Designing an antibody Fv against a HicA family toxin

How do you grip a surface where arginines sit beside acidic residues, with exposed loop backbone and small hydrophobic patches in between? Burying any of those polar groups costs energy unless something replaces the water around it. That is the problem posed by this site on a bacterial HicA family toxin, from a type II toxin-antitoxin system.

Target sequence: MTRLPRVTGRELVGALQRAGYRLTHIRGSHHYLRRGEGPGLVVVPVHGNRDLPTGTLRAILRQAGIAPELLLPRMLAWRGASTQRCR

Starting Fv: VH: EVQLVQSGAEVKKPGESLKISCKGSGYTFTEAAIGWVRQMPGKGLEWMGDIRLYFLSTTYSEKFKVQVTISADKSISTAYLQWSSLKASDTAMYYCARRILWYDEDDPNAFDYWGQGTLVTVSS VL: DIVMTQTPLSLSVTPGQPASISCRSSQSLLDDDGDNYLHWYLQKPGQSPQLLIYKASNRFSGVPDRFSGSGSGTDFTLKISRVEAEDVGVYYCSQNYKSPYTFGQGTKVEIK

The two are predicted to dock like this:
């Protein structure tokens, strides 16, 4: 069984930004992100500390091209790289 | 065999600082959040806040936000609740509780395991 | 804040008889996936709380099948089909749909 981490919308937005996504605008709770000049808009609902519903998280990962089993390793790897840069 | 073991009871005077601990074992500590729940003598349960251990991100109830600090040390699988200046009204039992941050076979998204509690008594 | 209201606040039950506890939330606890973020805990005398029912109707591991939960949205019920002596304590409903997470006032269950 593939493990899927429980993450908030805020956590996912941060992870996507560290992965090179740019936050373009916010409409209500929806945070819109785009990577570089390519197609593909990713929309993340952010509701304070509430974990993303499972279906919503899977849909966002599909939009971003991230395999569910790689979500947490990618989030941890990006955090580590950013921390090293700040030394 | 999930366990949350809290530090022992404390007797303090108003104005003193205090840091109590909650050590988790029997699971991967960083795959969870630790919440802190207050129970005043003879009263019900109040959520104070939690810390999500992936990135050490904290969330506080507004009632407790300026009164306590929640933190953790991943290297020793321990979460903390800390006061800089205790008041008599802080006299209570304090529980830590775990919430798993993975979709596992049960998927409870609830406080599934609790520490034994730390009784804090603040009196002059 | 989401207010959680339990009824009754105290319940005295003859052993072997059923018991029922109601919990009402001031806002719906139902998410877009159809899950209710309503949980039931038991605090036995002198003990820490323990999880009984999560997401309104799911029994946590090791919880006897005499405990059942039902309801959706704002109205929830915990039932004990045959109360036993070890079921004595204070029962709390709780929501973690929206911060701050909140608990009901508790229902004290006693054996008469």
């Amino acid at each position: 069984m593939t493990r899927l981490p429980r993450v908030t919308g805020r956590e996912l937005v941060g992870a996507l930004q560290r992965a090179g996504y740019r936050l373009t605008h916010i409409r209500g709770s929806h945070h819109y992100l785009r990577r570089g000049e390519g197609p593909g808009l990713v929309v993340v609902p952010v509701h304070g500390n509430r974990d993303l519903p499972t279906g919503t998280l899977r849909a966002i990962l599909r939009q971003a091209g991230i395999a569910p089993e790689l979500l947490l390793p990618r989030m941890l790897a990006w955090r580590g790289a950013s921390t090293q840069r700040c030394r | 065999e999930v366990q949350l073991v809290q530090s022992g009871a404390e007797v303090k005077k108003p104005g003193e600082s205090l840091k109590i601990s909650c050590k988790g074992s029997g699971y991967t500590f960083t795959e969870a959040a630790i919440g802190w729940v207050r129970q005043m003598p003879g009263k019900g349960l109040e959520w104070m806040g939690d810390i999500r251990l992936y990135f050490l991100s904290t969330t506080y109830s507004e009632k407790f936000k300026v009164q306590v600090t929640i933190s953790a040390d991943k290297s020793i699988s321990t979460a903390y609740l800390q006061w800089s200046s205790l008041k008599a009204s802080d006299t209570a039992m304090y529980y830590c509780a775990r919430r798993i941050l993975w979709y596992d076979e049960d998927d409870p998204n609830a406080f599934d395991y609790w520490g034994q509690g730390t009784l804090v008594t603040v009196s002059s | 804040d989401i207010v959680m209201t339990q009824t009754p606040l105290s319940l005295s039950v003859t052993p072997g008889q059923p018991a029922s506890i109601s919990c009402r939330s001031s806002q719906s606890l139902l998410d877009d996936d159809g899950d209710n973020y309503l949980h039931w805990y038991l605090q036995k005398p002198g003990q820490s709380p323990q999880l009984l029912i999560y997401k309104a109707s799911n029994r946590f591991s090791g919880v006897p099948d005499r405990f059942s939960g039902s309801g959706s949205g704002t109205d929830f019920t915990l039932k004990i089909s045959r109360v036993e002596a070890e079921d004595v304590g204070v029962y709390y409903c709780s929501q973690n749909y929206k911060s701050p997470y909140t608990f009901g006032q508790g229902t004290k269950v006693e054996i008469k």

All structures and binding effects here are computed, not measured. Binder residues are marked HC (heavy chain) or LC (light chain) and numbered sequentially along each chain; unmarked residues belong to the target. Each trial modifies the incumbent, meaning the best design so far.

Trial 1 is LC D33I, and this variant's predicted affinity sinks below that of the starting design. The aspartate, in CDR-L1, rests against target P53. Isoleucine might seem a natural partner for a proline ring, but the variant cannot be placed reliably, and the old contact alone doesn't explain the loss.

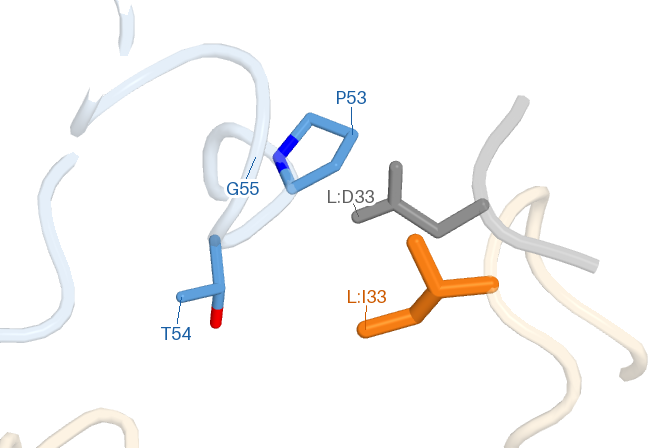
LC D33I near target P53, T54 and G55, with the old side chain gray, the new one orange and target residues blue. Dashes in these pictures mark polar contacts in a single prediction; the text counts only contacts that most of the models share.

Trial 2 is LC D33L. As long as it is included, the binder is expected to underperform the incumbent. Whether leucine still reaches P53 is uncertain. With two aliphatic replacements behaving alike, I infer that this position prefers something small and polar, or the negative charge itself.

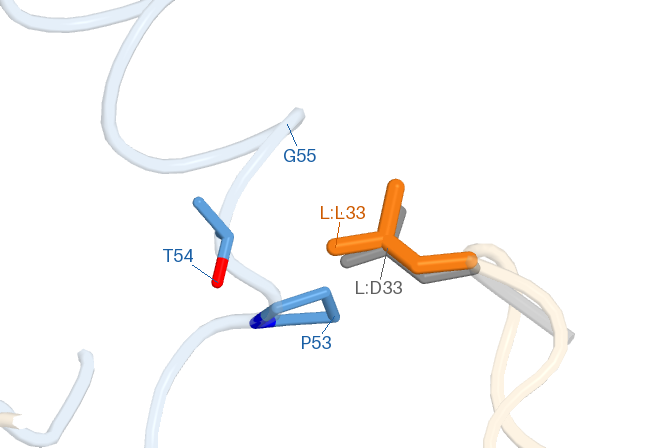
LC D33L, laid onto the earlier design's pose, with target P53, T54 and G55.

Upon HC Y103G/LC Y97V, trial 3, the complex is predicted to form less readily. HC Y103, in CDR-H3, lies across L4, P5, R6 and T54, pairs its backbone with that of L4, and hydrogen bonds to the backbone of L52. LC Y97, in CDR-L3, leans on R50. No dependable geometry emerges for the variant, and with both rings removed together the blame can't be divided.

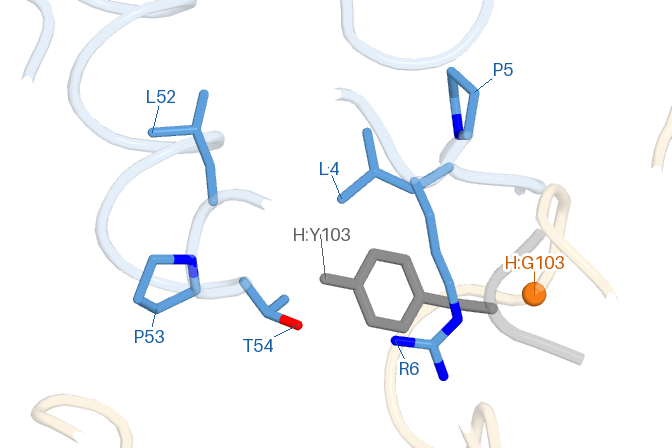
HC Y103G, overlaid on the earlier pose, with target L4, P5, R6, L52, P53 and T54.

Trial 4 takes LC Y97V alone, and its computed affinity falls below the incumbent's. An aromatic ring offers a broad face to an arginine such as R50, which a short, branched valine probably can't match, although the new arrangement is unresolved.

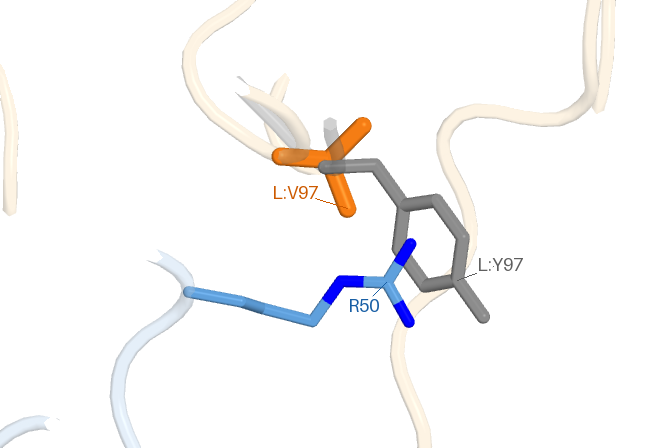
LC Y97V beside target R50.

With HC R52G included, in trial 5, the binder is predicted to underperform the incumbent. This CDR-H2 arginine forms salt bridges to E11 and D51 and hydrogen bonds to the backbone of R6. The variant has no trustworthy model, but glycine offers no side chain for any of these jobs, which plausibly accounts for the drop.

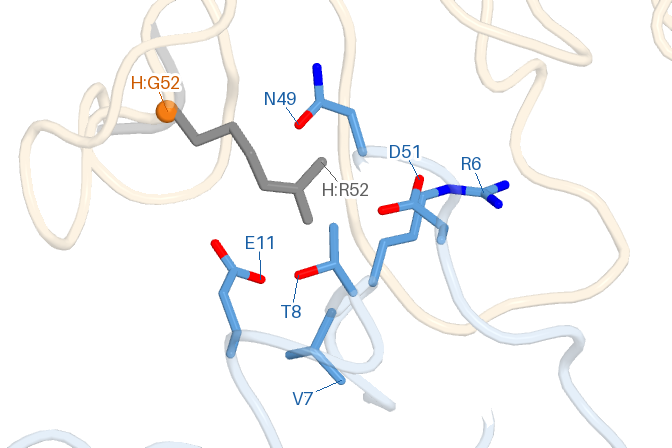
HC R52G, overlaid on the earlier pose, with target R6, T8, E11 and D51.

Trial 6 brings HC F55W/Y103L, upon which the modelled complex forms less readily. HC F55, in CDR-H2, sits against M75 and R79, and tryptophan adds bulk there. Leucine at HC 103 stays hydrophobic but gives up the ring and hydroxyl. Either substitution could be responsible, and neither new side chain can be located with confidence.

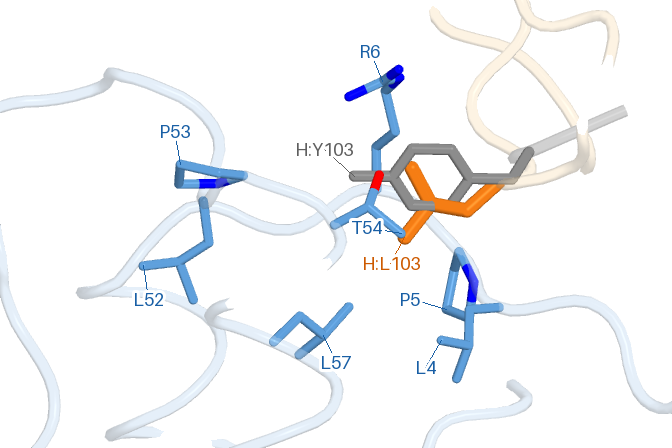
HC Y103L among target L4, P5, R6, L52, T54 and L57.

In trial 7, the HC N109L variant's predicted affinity drops below the incumbent's. The CDR-H3 asparagine lies against R6. A polar amide is presumably a better neighbour for that charged side chain than leucine, whose own contacts remain undetermined.

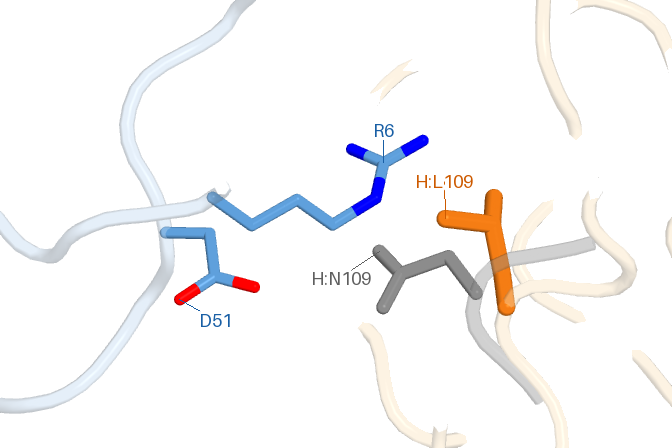
HC N109L with target R6 and D51.

Trial 8 is HC W102A, and a binder carrying it is expected to trail the incumbent. The CDR-H3 tryptophan covers R3, L4 and L72. Alanine's methyl group is probably too small to stand in, though there is no reliable bound structure to check.

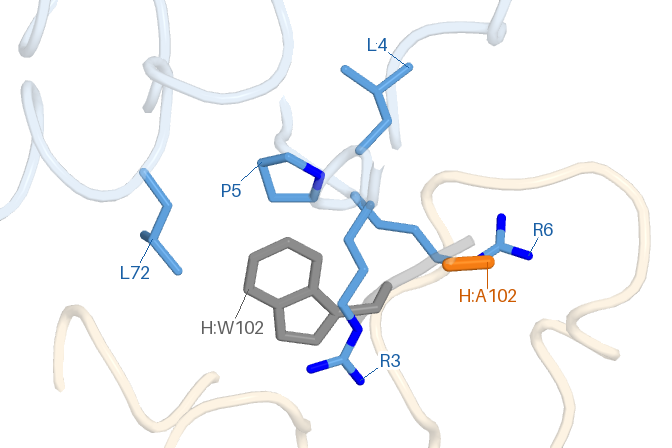
HC W102A, overlaid on the earlier pose, with target R3, L4, P5, R6 and L72.

Upon HC F55Y/Y103L, trial 9, the complex is computed to form less readily. This time the ring facing M75 and R79 gains only a hydroxyl, and the binding geometry is again unclear. HC Y103L, shared with trial 6, is the natural suspect given the tyrosine's contacts along L4 to R6, but neither trial isolates it.

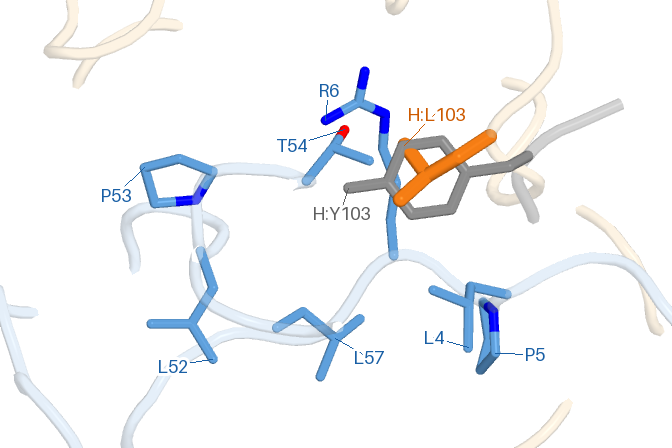
HC Y103L with target L4, P5, R6, L52, T54 and L57.

Trial 10 is HC R52Q/D104E, whose predicted affinity sinks below the incumbent's. Glutamine can hydrogen bond but cannot replace the salt bridges to E11 and D51, while HC D104, in CDR-H3, only grazes R3. Losing the positive charge seems the likelier cause and fits trial 5, but the substitutions come together and yield no convincing placement.

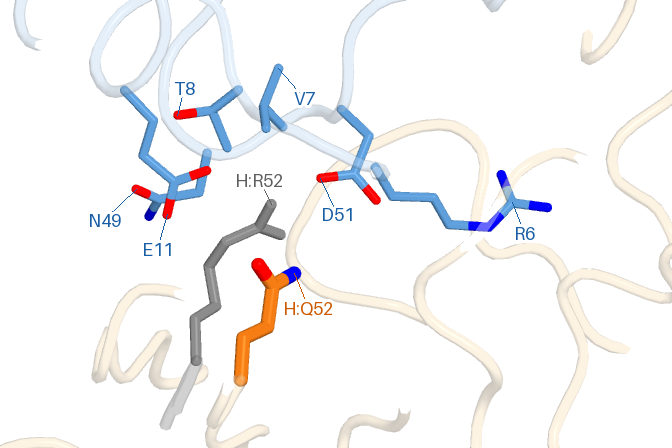
HC R52Q with target R6, T8, E11, N49 and D51.

As long as HC A32S/F55T is included, in trial 11, the binder is expected to outbind the incumbent. HC 32, in CDR-H1, makes no lasting target contact as either residue. At HC 55, threonine trades the ring's contacts with M75 and R79 for a place against E11, to which it hydrogen bonds. HC Y54 loses touch with L72, and framework HC K74 no longer sits near the like charge of R79. A hydroxyl suits the carboxylate of E11 and is a plausible source of the gain, though the serine may contribute. Both substitutions carry forward.

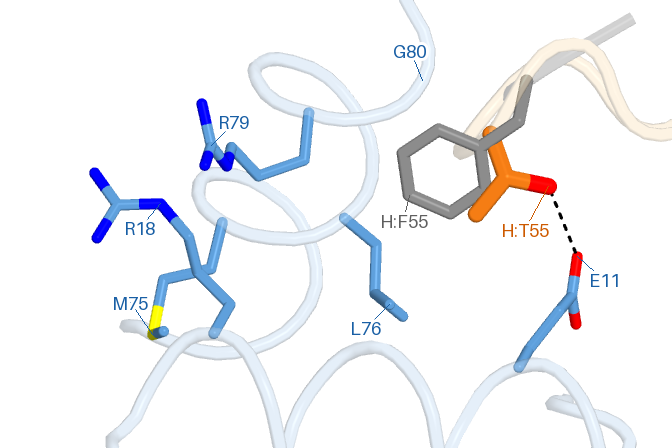
HC F55T with target E11, M75, L76 and R79.

Upon HC L56S, trial 12, the modelled complex forms more readily. The CDR-H2 leucine touches G80, whereas serine has no persistent partner on the target. Nearby, HC Y54 gains contact with L76, so the smaller, more water-friendly residue may help indirectly by letting the loop settle. This variant becomes the incumbent.

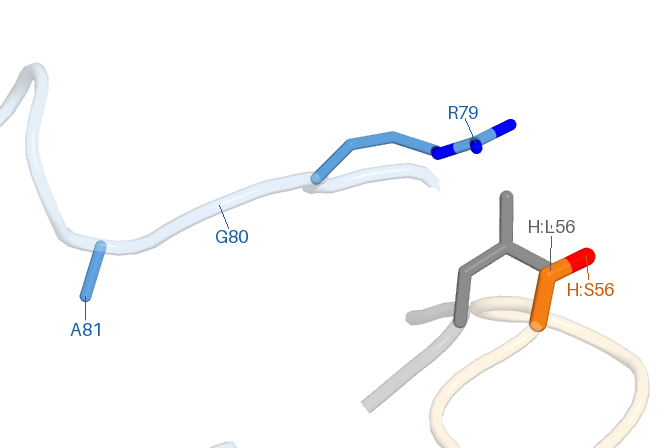
HC L56S near target R79, G80 and A81.

In trial 13, the HC W102P variant's predicted affinity falls far below the incumbent's. By now the tryptophan spans R3, L4, P5, P68, E69 and L72. Proline gives up that reach, removes a backbone NH and restricts the chain between HC L101 and HC Y103, both of which pair with target backbone. Distortion of that pairing is a reasonable guess, with no credible pose to confirm it.

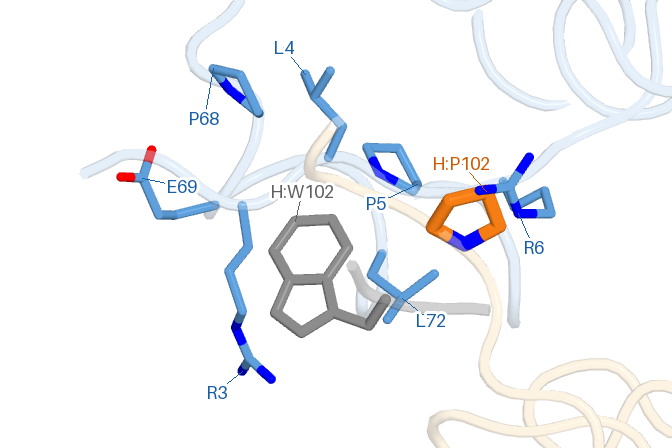
HC W102P, overlaid on the earlier pose, with target R3, L4, P5, P68, E69 and L72.

With HC I100E/W102I included, in trial 14, the binder is expected to track the incumbent closely. HC 100 only skims R6, before and after. Isoleucine at HC 102 keeps just the R3 contact, while HC R52 picks up T8. Set beside alanine and proline, this suggests that a sizeable hydrophobic residue with an ordinary backbone can suffice, although the glutamate could be offsetting a loss. The pair is not carried forward.

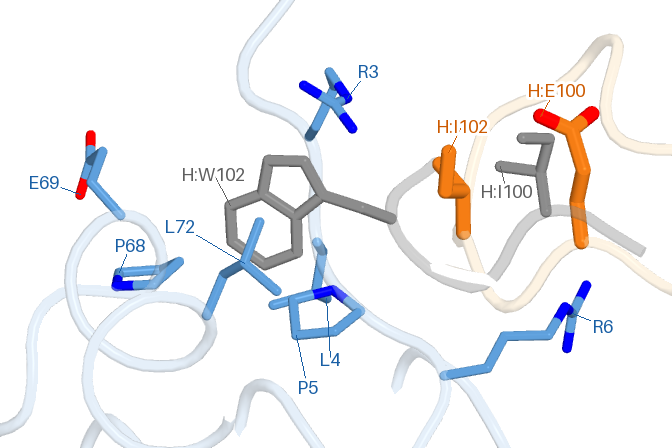
HC I100E/W102I with target R3, L4, P5, R6, P68, E69 and L72.

Upon LC Y37K, trial 15, the complex is predicted to form far more readily. The CDR-L1 tyrosine merely brushes P53, and lysine holds no stable target contact. The binder shifts, however: LC D32 meets P53, LC D33 hydrogen bonds to T54 and HC R52 reaches T8, while LC Y97 stops resting on R50. The benefit looks indirect, perhaps because losing the ring or adding a positive charge repositions this aspartate-rich loop. The substitution is kept.

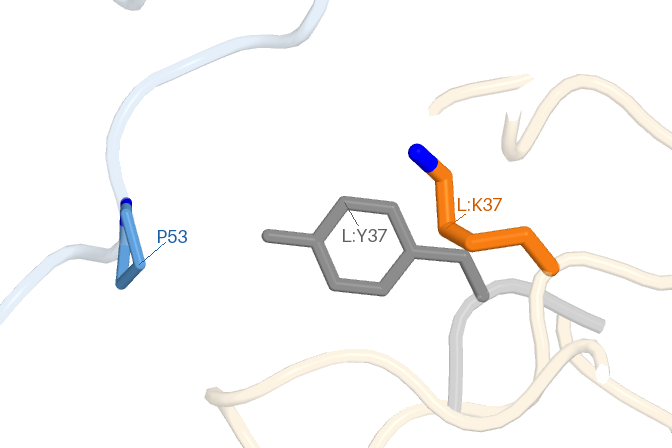
LC Y37K near target P53.

Trial 16 is HC Y103V/D107E, and its computed affinity sinks far below the incumbent's. Valine retains the backbone pairing with L4 and still touches L4, R6 and T54, but loses P5, L57 and the hydrogen bond to L52. Glutamate at HC 107, also in CDR-H3, keeps the charge yet drops the salt bridge to R6, suggesting that length matters. HC L101 also stops lying against R6. LC Y97 regains R50 and LC K98 escapes that residue's like charge, evidently without compensating. Both substitutions shed contacts, so neither takes sole blame.

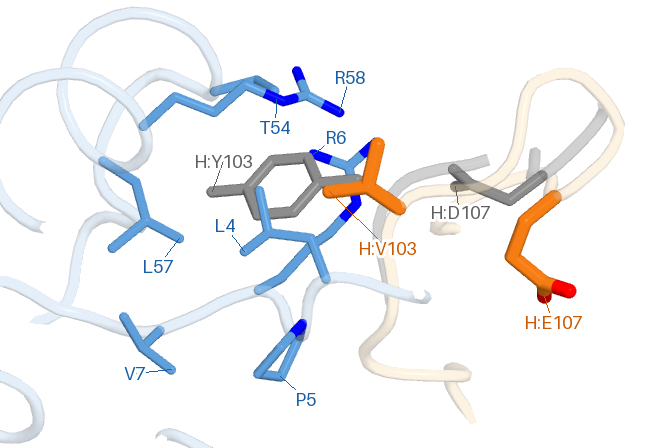
HC Y103V/D107E with target L4, P5, R6, T54 and L57.

The best design overall comes from trial 15 and carries HC A32S/F55T/L56S with LC Y37K. It is predicted to bind far better than the start, with moderate confidence in the modelled interface.

Final Fv: VH: EVQLVQSGAEVKKPGESLKISCKGSGYTFTESAIGWVRQMPGKGLEWMGDIRLYTSSTTYSEKFKVQVTISADKSISTAYLQWSSLKASDTAMYYCARRILWYDEDDPNAFDYWGQGTLVTVSS VL: DIVMTQTPLSLSVTPGQPASISCRSSQSLLDDDGDNKLHWYLQKPGQSPQLLIYKASNRFSGVPDRFSGSGSGTDFTLKISRVEAEDVGVYYCSQNYKSPYTFGQGTKVEIK

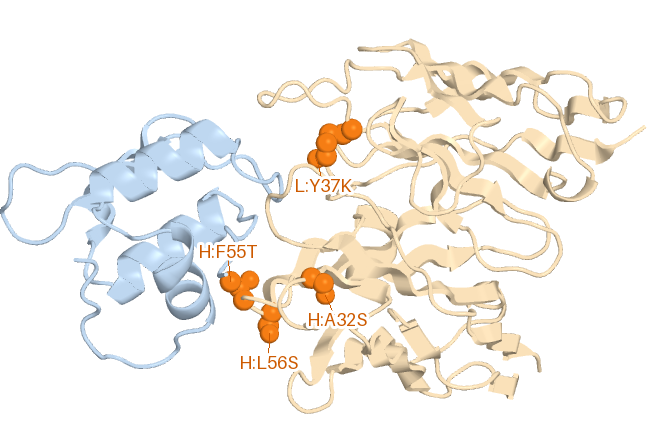
The whole final complex, target pale blue and binder pale orange, with side chains that differ from the start as orange spheres.

So what does this target want? The predictions favor a CDR-H3 that pairs its backbone with L4 and R6, with tyrosine at HC 103 and a substantial hydrophobic residue at HC 102. Around that core they favor matched polar chemistry: aspartate at HC 107 and asparagine at HC 109 beside R6, and arginine at HC 52 bridging E11 and D51. CDR-H2 does best with small hydroxyl residues at HC 55 and HC 56, the former tested only alongside HC A32S. On the light chain, the preferences are aspartate at LC 33 facing P53 and T54, lysine at LC 37, and tyrosine at LC 97, which finally hydrogen bonds to R50. The predictions argue against aliphatic replacements at LC 33, LC 97 and HC 109, stripping the charge from HC 52, shrinking HC 103, and putting alanine or especially proline at HC 102.